Interviewer: How does an antibody grip a site made largely of loops, where glycines and prolines lie among charges of both signs?

Designer: It has to pair with exposed backbone, cover the nonpolar patches and put each charge near a suitable partner. Every structure and outcome we discuss is a model's prediction, with no laboratory measurement behind it.

Interviewer: The target is an archaeal YbhB/YbcL family Raf kinase inhibitor-like protein, or possibly one domain of it: MKLEAPDLADKSGFMKKEYTVDGADVSPELTWSDVPAGTKSFALWVHDPDAPDPKKPLRDWKHWIIVNIPATARKIPKGGTIGEEIPNDGGGKEYGGPSPPIGVHRYFFKLYALNVDKLAGVTKDTFMKKVEPYKIAEAEIMAKYGRK

The starting antibody Fv is: VH: EVKLHQSGAELVNPGASVKISCKAPGYLFRSPITEWVKQRPGHGLEWIGEIFPGFGYTNYNEKFKDKATFTADTSSNTAYMQLSSLTSDDSAVYYCAKRGRSYWGQGTTVTVSS VL: DIELTQSPSSMYASLGERVTITCKASQDIDNNVNWFQQKPGKSPKTLIYHTDKLLDGVPSRFSGSGSGQDYSLIISSLEFEDMGIYYCLQNEDSPLTFGGGTKLELK

Here is the predicted structure of the unmutated complex.
């Protein structure tokens, strides 16, 4: 399985400001392909393991969490959503862009293909516990971002 | 429509302190940074600094580091700025804001009496 | 600190006129300029981020340009609701700094 976000980052791998709190704070377009047979749904999360300081990380900050993406889906449009958004560490359900207070952080976009059509009762703290028993594939992209 | 709600106008004596509140909806509060801005007639806009409410991390404009103190209360989705040792130069409108989506508070007027 | 010099400090313009407001930085700010509009008695409103990117809901008559130290806000055809004060902001380096403002009034 392959996950792509062709407009997410510049050629040095840094996230474009449009997708961060220093710009429009909008979610990037995501596309995926090579989906395994038996896929009944997808789950996605966007997370930063480097918060607040990559030299002394304290938390894995959840920026965006989506479950129950339809098995037929191959795209999340820019600024859009599919499936069920879950409350994240920003306090809401919507995509919250990068705003690292110290240093350059890594922002991972992880997509999971699942052999179940629906997950129930998922929270930001139970996401992996609920996903792992049904995971049949995963894909990941990473972009960096830092404030000067 | 105003997405950030600030506390009301303050009339205070020189040398006193004032604490301005900035309440956000839960979906905005822990989004990463609340900015604080000062506006005086004839002096334009000045950036005071910022707080990251999720971690309590603060970054102050050096000009204001001995004037302003930022705190946050995650249980009430409220950021605070305390201004200390008030003088007439502190008479201004103070804004809180969230970057990225043009979310500004309505402003809080502080008037330091002569 | 990076200083931003806005020009003009105030101006009169007619409806339908093309308006240009400039912002000069004391050093290269690598396109890290935002533009704000503030109407009397109101909070600032962000129009443009990163030199030339319009926020959603901002009319297409607004545009931005520039590089290095020299940046501009352009209103292609002035409308009545465009009256107010315009500010540039740099977010290249801390502390963040604003230009002195440009007051735009109807002629």
């Amino acid at each position: 399985m392959k996950l792509e976000a062709p407009d997410l980052a510049d050629k040095s791998g840094f996230m474009k400001k449009e997708y961060t709190v220093d710009g429009a704070d909008v979610s990037p377009e995501l596309t995926w392909s090579d989906v395994p047979a038996g896929t009944k749904s997808f789950a996605l999360w966007v997370h930063d393991p480097d918060a607040p300081d990559p030299k002394k990380p304290l938390r894995d900050w959840k920026h965006w969490i989506i479950v129950n993406i339809p098995a037929t889906a191959r795209k999340i449009p820019k600024g859009g959503t599919i499936g069920e958004e879950i409350p994240n560490d920003g306090g809401g359900k919507e995509y919250g862009g990068p705003s690292p207070p110290i240093g350059v952080h890594r922002y991972f976009f992880k997509l999971y293909a699942l052999n179940v059509d629906k997950l129930a009762g998922v929270t930001k703290d139970t996401f992996m516990k609920k996903v792992e028993p049904y995971k049949i594939a995963e894909a990941e992209i990473m972009a960096k971002y830092g404030r000067k | 429509e105003v997405k950030l709600h600030q506390s009301g106008a303050e009339l205070v004596n020189p040398g006193a302190s004032v604490k301005i509140s900035c309440k956000a909806p839960g979906y905005l509060f822990r989004s990463p940074i609340t900015e604080w801005v000062k506006q005086r007639p004839g002096h334009g806009l000045e950036w005071i600094g910022e707080i990251f409410p999720g971690f309590g991390y603060t970054n102050y404009n050096e000009k204001f580091k001995d004037k302003a103190t930022f705190t946050a209360d995650t249980s009430s989705n409220t950021a605070y700025m305390q201004l200390s040792s008030l003088t007439s130069d502190d008479s201004a409108v103070y804004y809180c804001a969230k970057r990225g989506r043009s979310y500004w508070g309505q402003g809080t007027t502080v008037t330091v009496s002569s | 600190d990076i200083e931003l010099t806005q020009s003009p400090s105030s101006m009169y313009a007619s409806l339908g006129e093309r308006v240009t407001i400039t912002c000069k930085a004391s050093q290269d700010i690598d396109n890290n300029v935002n533009w704000f509009q503030q109407k009397p008695g109101k909070s600032p409103k962000t129009l443009i981020y990163h030199t030339d990117k319009l926020l959603d809901g901002v009319p297409s008559r607004f545009s931005g340009s520039g590089s290095g130290q020299d940046y501009s806000l352009i209103i292609s055809s002035l409308e009545f609701e465009d009256m107010g004060i315009y500010y540039c902001l740099q977010n290249e380096d801390s502390p963040l700094t604003f230009g002195g403002g440009t007051k735009l009034e109807l002629k």

Designer: Numbering is sequential along each chain. HC and LC mark the binder's heavy and light chains, and unmarked residues are the target's. The baseline is the best design so far.

Interviewer: Would HC Y27F, HC P32A, HC R99H and LC Y49D together raise or lower binding?

Designer: Lower it sharply, the model predicts. In the baseline, HC R99 forms a salt bridge with D22, HC P32 rests on V21, and LC Y49 lies against E18, G23 and A24. Histidine may weaken the bridge, and aspartate may repel E18. With no reliable pose for the variant, neither idea can be checked.

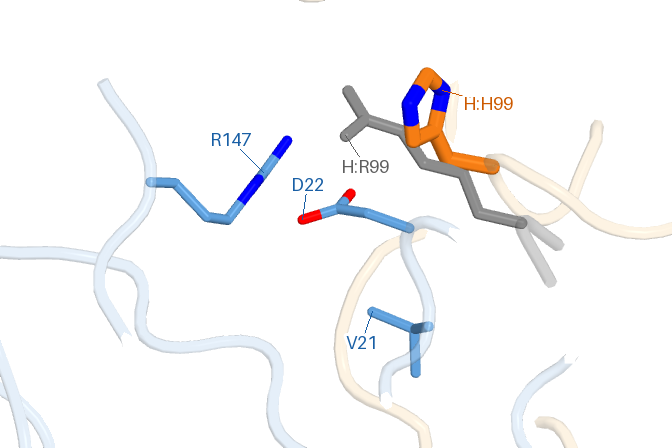
HC R99H near V21, D22 and R147, overlaid on the baseline pose, with the old side chain gray, the new orange and target residues blue. Each close-up shows one of several predicted models, with close polar atoms joined by dashes; the description keeps to bonds found in a majority of the models.

Interviewer: Would you expect LC L55D to help engage the target?

Designer: No, it should hinder engagement. This CDR-L2 leucine only grazes A24, and the variant cannot be placed confidently. So light a contact explains little, though an acid may be unwelcome beside the target's acidic loop.

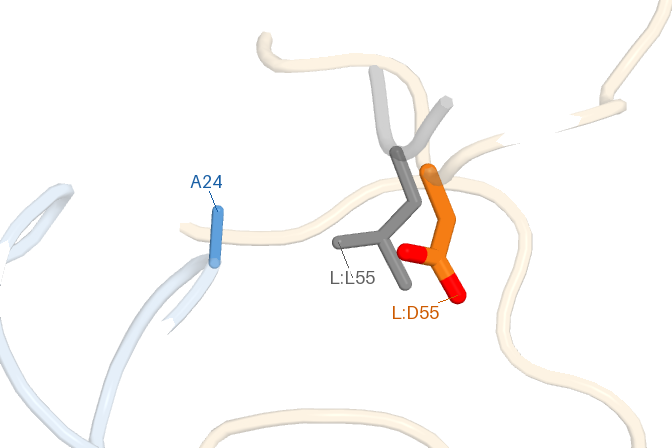
LC L55D near A24, overlaid on the baseline pose.

Interviewer: Are HC G26D, HC Y27V, HC Y57F and LC N32L worth making?

Designer: Probably not; binding is predicted to fall. HC Y57 sits against P101 and I102, as phenylalanine plausibly could, but leucine cannot reproduce the hydrogen bond from LC N32 to K17. The other positions merely skim the glycine loop around G90. The new pose is uncertain, and the blame cannot be divided.

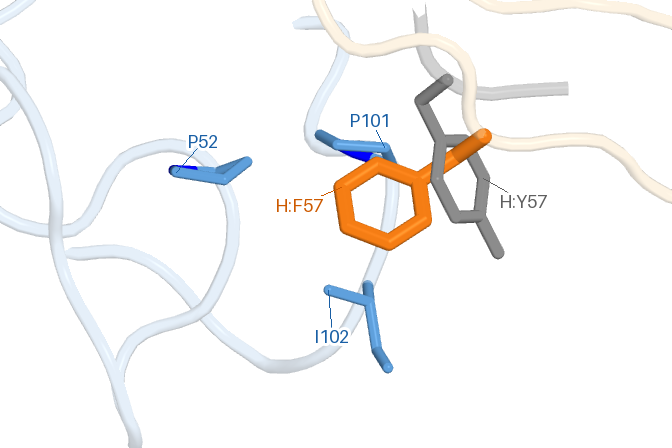
HC Y57F with P52, P101 and I102.

Interviewer: What would you anticipate from HC S31N?

Designer: A predicted improvement, making this the new baseline. The CDR-H1 serine just brushes G90, whereas asparagine settles against V21. Its slightly longer side chain may fill the space better while remaining polar.

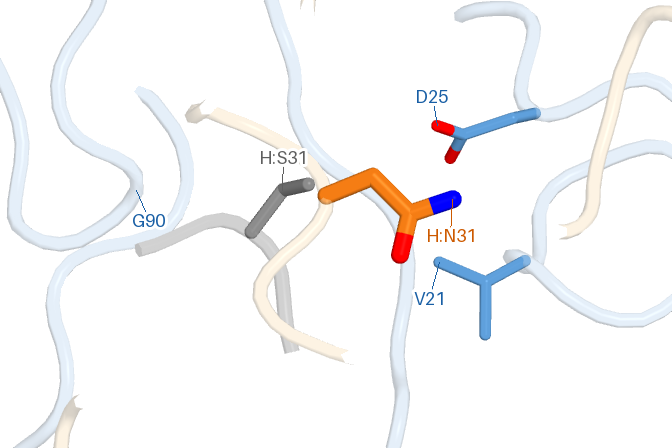
HC S31N with V21, D25 and G90.

Interviewer: With HC F55L, HC Y57D, HC R101I and LC L55F, would the binder hold on more firmly?

Designer: No, far less firmly in the prediction. HC F55 covers A51, P52, R59, W61 and P101, with HC Y57 alongside on P101 and I102. Aromatic faces suit proline rings, so a smaller leucine and a charged aspartate plausibly spoil that fit. The other positions have little contact in this baseline, and no dependable pose emerges.

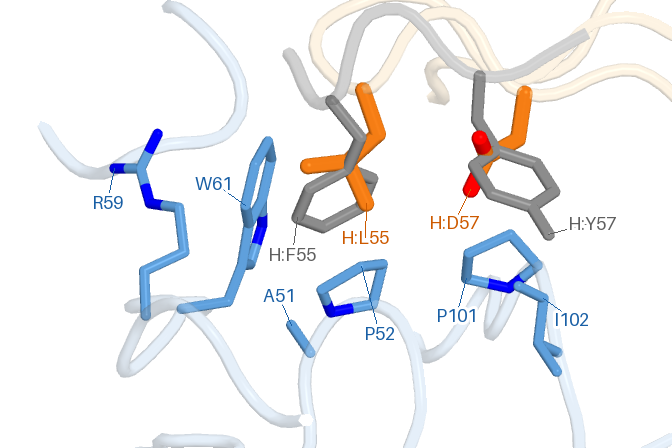
HC F55L and HC Y57D with P52, W61, P101 and I102.

Interviewer: Does HC F52Y raise or lower binding?

Designer: It lowers predicted binding. The CDR-H2 ring stays on P101, the added hydroxyl hydrogen-bonds to R147, and HC R99 gains packing against D22. Those contacts look helpful, so they don't explain the decline.

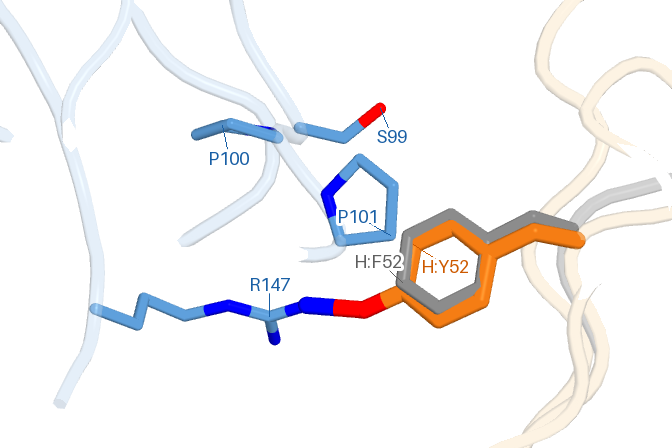
HC F52Y with P101 and R147.

Interviewer: Would HC L28G, HC R30G, HC P53L and LC N91T help engagement?

Designer: Predicted engagement is about the same, so the baseline stays. HC R30 hydrogen-bonds to the backbones of G90 and Y95 and leans on E94, while glycine only skims that loop. HC Y57 gains contact with P52, and the new HC L53 grazes W61. Gains may offset losses, or the arginine may contribute less than it appears to.

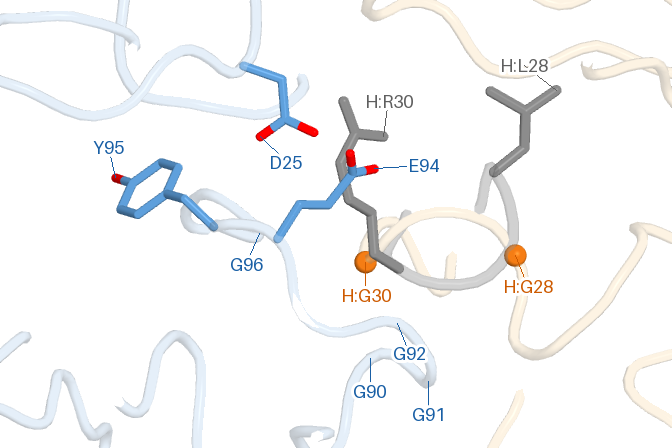
HC R30G and HC L28G with G90, E94 and Y95.

Interviewer: Is it worth combining HC N31F, HC F52Y, HC F55T and LC E92D?

Designer: Probably not; a steep fall in binding is predicted, and the pose is unresolved. Threonine is too small to cover what HC F55 does, phenylalanine may crowd the place where HC N31 meets V21, and shortening LC E92 could strain its salt bridge with K148. Any of these might contribute.

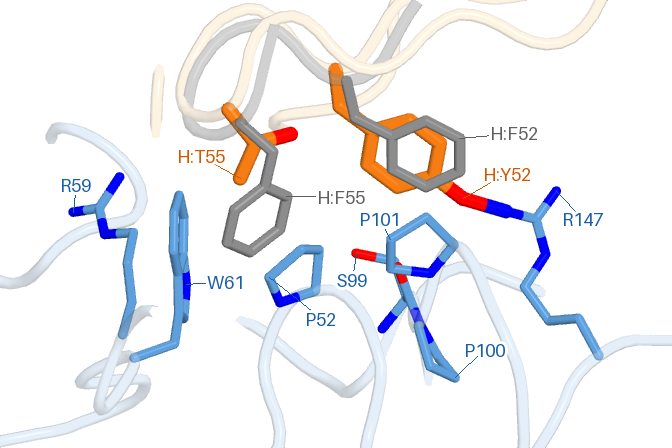
HC F55T and HC F52Y with P52, W61, P101 and R147.

Interviewer: What do you anticipate for HC L28N alone?

Designer: A decline in predicted binding. This CDR-H1 leucine has no stable contact with the target, and the asparagine variant has no trustworthy pose, so the contacts offer no explanation.

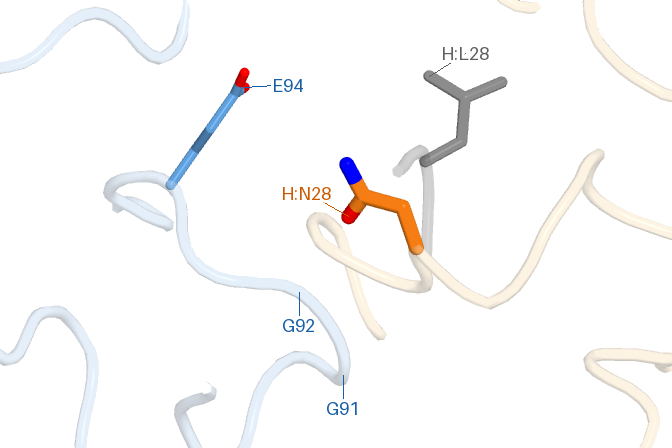
HC L28N near G91, G92 and E94, overlaid on the baseline pose.

Interviewer: Would HC I33D, HC E35N, HC F52D and HC R99M give a firmer hold?

Designer: No, a much weaker one is expected. They remove the salt bridges from HC E35 to R147 and from HC R99 to D22. They also put acids where nonpolar side chains meet S99 and P101, and burying charge is costly. That is inference, since the model finds no convincing placement.

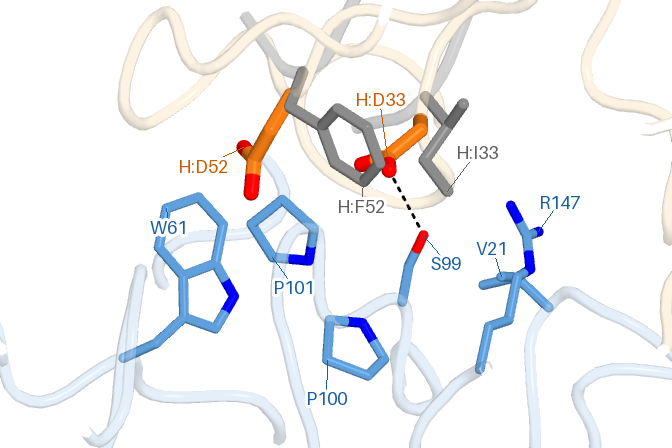
HC F52D and HC I33D with S99, P101 and R147.

Interviewer: Do HC L28N, HC R30A, HC P32S and HC F52Y together raise or lower binding?

Designer: They raise predicted binding greatly, and all become part of the baseline. HC N28 now hydrogen-bonds to the backbones of G92 and E94. HC A30 gives up the arginine's contacts with E94 and Y95, keeps the backbone bond to G90 and nestles against W61. HC S32 leaves W61, where the proline sat, and HC N31 gains hydrogen bonds to W61 and H63. HC Y52 touches P101 and bonds to R147, although HC E50 loses its salt bridge there.

HC L28N and HC F52Y each fare worse alone, so context matters. Perhaps trimming the arginine and removing the proline lets CDR-H1 seat differently, but no single change can take the credit.

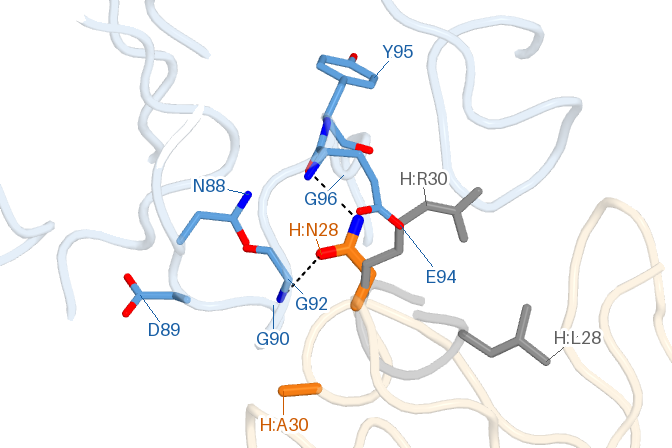
HC R30A and HC L28N with G90, G92, E94 and Y95, the old binder overlaid on the new pose.

Interviewer: Should HC Y27F, HC S32R, LC D30M and LC Y49W help engagement?

Designer: No, they should hinder it badly. Methionine cannot keep the salt bridge from LC D30 to K148. Tryptophan may be too bulky where LC Y49 lies on G23 and A24, as may arginine where HC S32 grazes V21. Without a credible pose, these remain guesses.

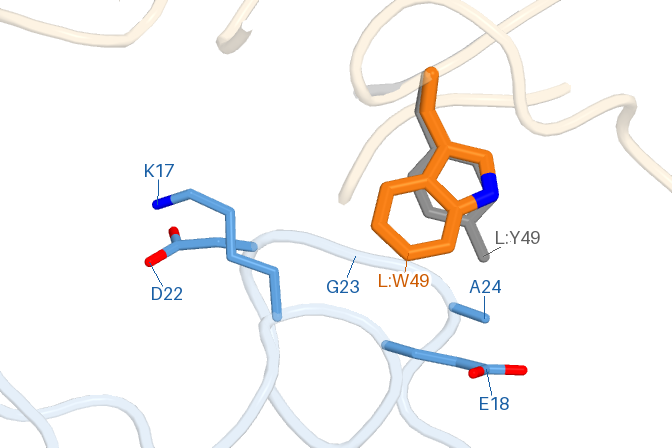
LC Y49W near E18, G23 and A24, overlaid on the baseline pose.

Interviewer: Are HC Y27H, HC F29Y, HC Y52F and HC F55P worthwhile?

Designer: Probably not; predicted binding drops heavily, with no settled pose. HC Y52F removes the hydroxyl that bonds to R147. HC F55P takes the aromatic ring off A51, P52, W61 and P101 and constrains the backbone. HC F29 bonds to G90 through its backbone, so tyrosine's effect there is harder to judge.

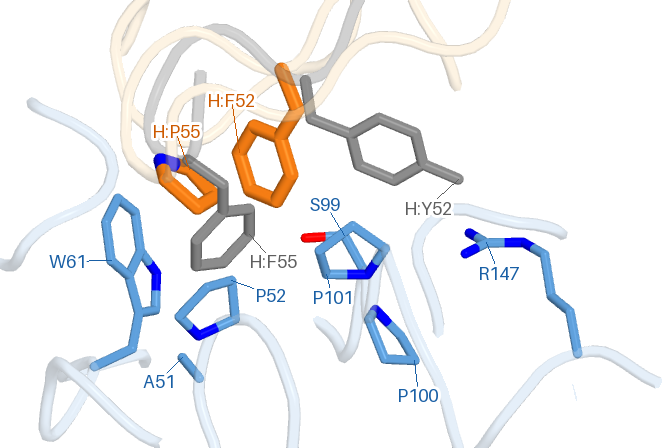
HC F55P and HC Y52F near P52, W61, P101 and R147, overlaid on the baseline pose.

Interviewer: What would you anticipate from HC R101A?

Designer: A large predicted decline. This CDR-H3 arginine lies against A24 and hydrogen-bonds to its backbone, while alanine makes no lasting contact. Contacts also vanish between HC N31 and H63, HC I33 and V21, and HC R99 and D22. The arginine therefore seems to steady the wider interface.

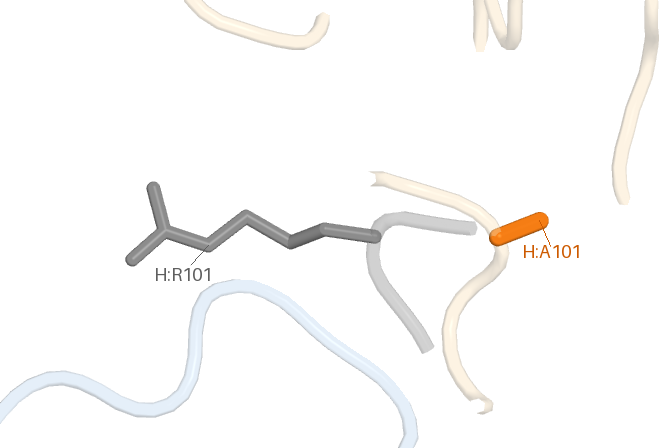
HC R101A, the old binder overlaid on the new pose, with no target residue close enough to draw.

Interviewer: Would HC A30L, HC N31S, HC Y57W and LC H50Y tighten the hold?

Designer: No, the model expects a far looser one. HC L30, HC W57 and LC Y50 keep their predecessors' partners. HC S31 still bonds to W61 and S99 but loses H63, G96 and G97. That fits the earlier preference for asparagine, though the bulkier neighbors could also contribute.

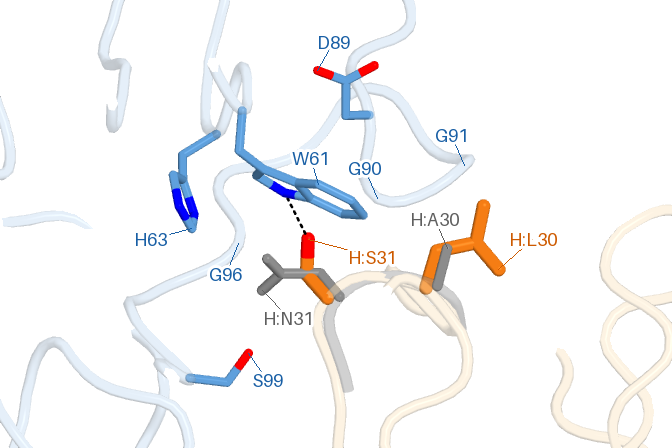
HC N31S and HC A30L with W61, H63, G90, G96 and S99.

Interviewer: Does LC N32D raise or lower binding?

Designer: It lowers predicted binding markedly. The CDR-L1 asparagine touches K17 and hydrogen-bonds to it. An acid might seem a natural partner for lysine, yet the pose becomes unreliable. The target's D22 is nearby and might repel the new charge.

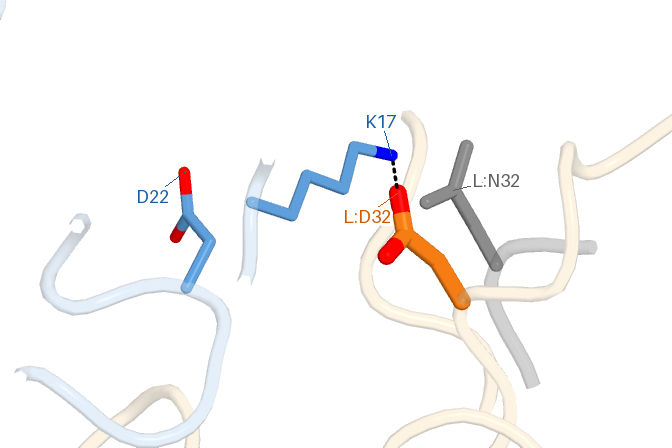
LC N32D with K17 and D22.

Interviewer: Would HC G26L, HC G54Y, HC R101L and LC N32E help engagement?

Designer: No, they should hinder it severely, and the model cannot place the variant with confidence. Leucine lacks the side-chain donors with which HC R101 bonds to A24, and LC N32 again becomes an acid. HC G54 bonds to R59 through its backbone, in a conformation that tyrosine may not tolerate. Their separate effects are unknown.

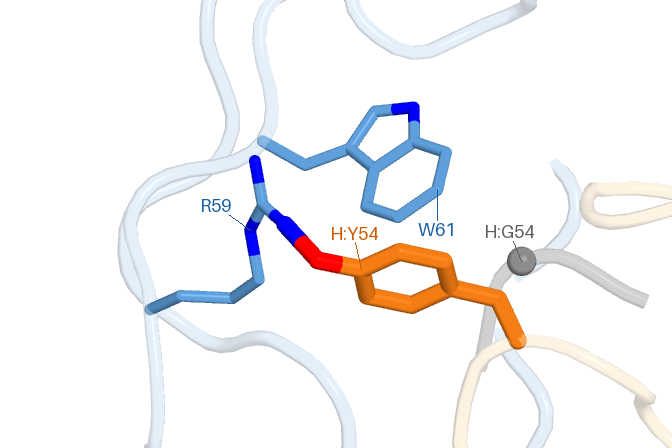
HC G54Y with R59 and W61.

Interviewer: Which design comes out best overall?

Designer: The one carrying HC L28N, HC R30A, HC S31N, HC P32S and HC F52Y. Its predicted binding is far better than the starting antibody's, and its modelled interface is confident. Its sequence is: VH: EVKLHQSGAELVNPGASVKISCKAPGYNFANSITEWVKQRPGHGLEWIGEIYPGFGYTNYNEKFKDKATFTADTSSNTAYMQLSSLTSDDSAVYYCAKRGRSYWGQGTTVTVSS VL: DIELTQSPSSMYASLGERVTITCKASQDIDNNVNWFQQKPGKSPKTLIYHTDKLLDGVPSRFSGSGSGQDYSLIISSLEFEDMGIYYCLQNEDSPLTFGGGTKLELK

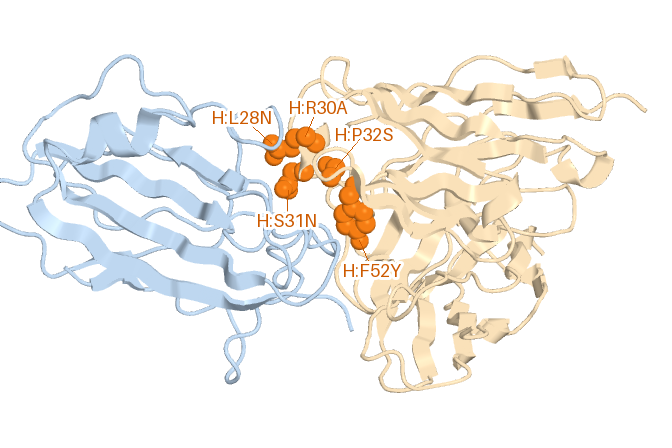
The final complex, with the target pale blue, the binder pale orange and side chains that differ from the start as orange spheres.

Interviewer: So what does this target want from a binder?

Designer: The predictions favor a CDR-H1 with modest side chains that pairs with the target's glycine-rich backbone. That means HC N31 reaching W61 and H63, and HC N28, HC A30 and HC S32 taken as a set with HC Y52. They favor aromatics at HC 52, 55 and 57 over the proline-rich patch, although HC 55 and 57 are changed only in combinations.

Around the acidic loop, they favor arginine at HC 101 against A24, with HC R99 pairing with D22. On the light chain, neutral LC N32 meets K17, LC Y49 covers G23 and A24, and the acids LC D30 and LC E92 pair with K148.

They argue against acids at LC 32 or LC 55, against trimming HC R101, and more tentatively against shrinking the CDR-H2 rings. They also caution against judging a change in isolation, since one that is unfavorable alone can belong to the best combination.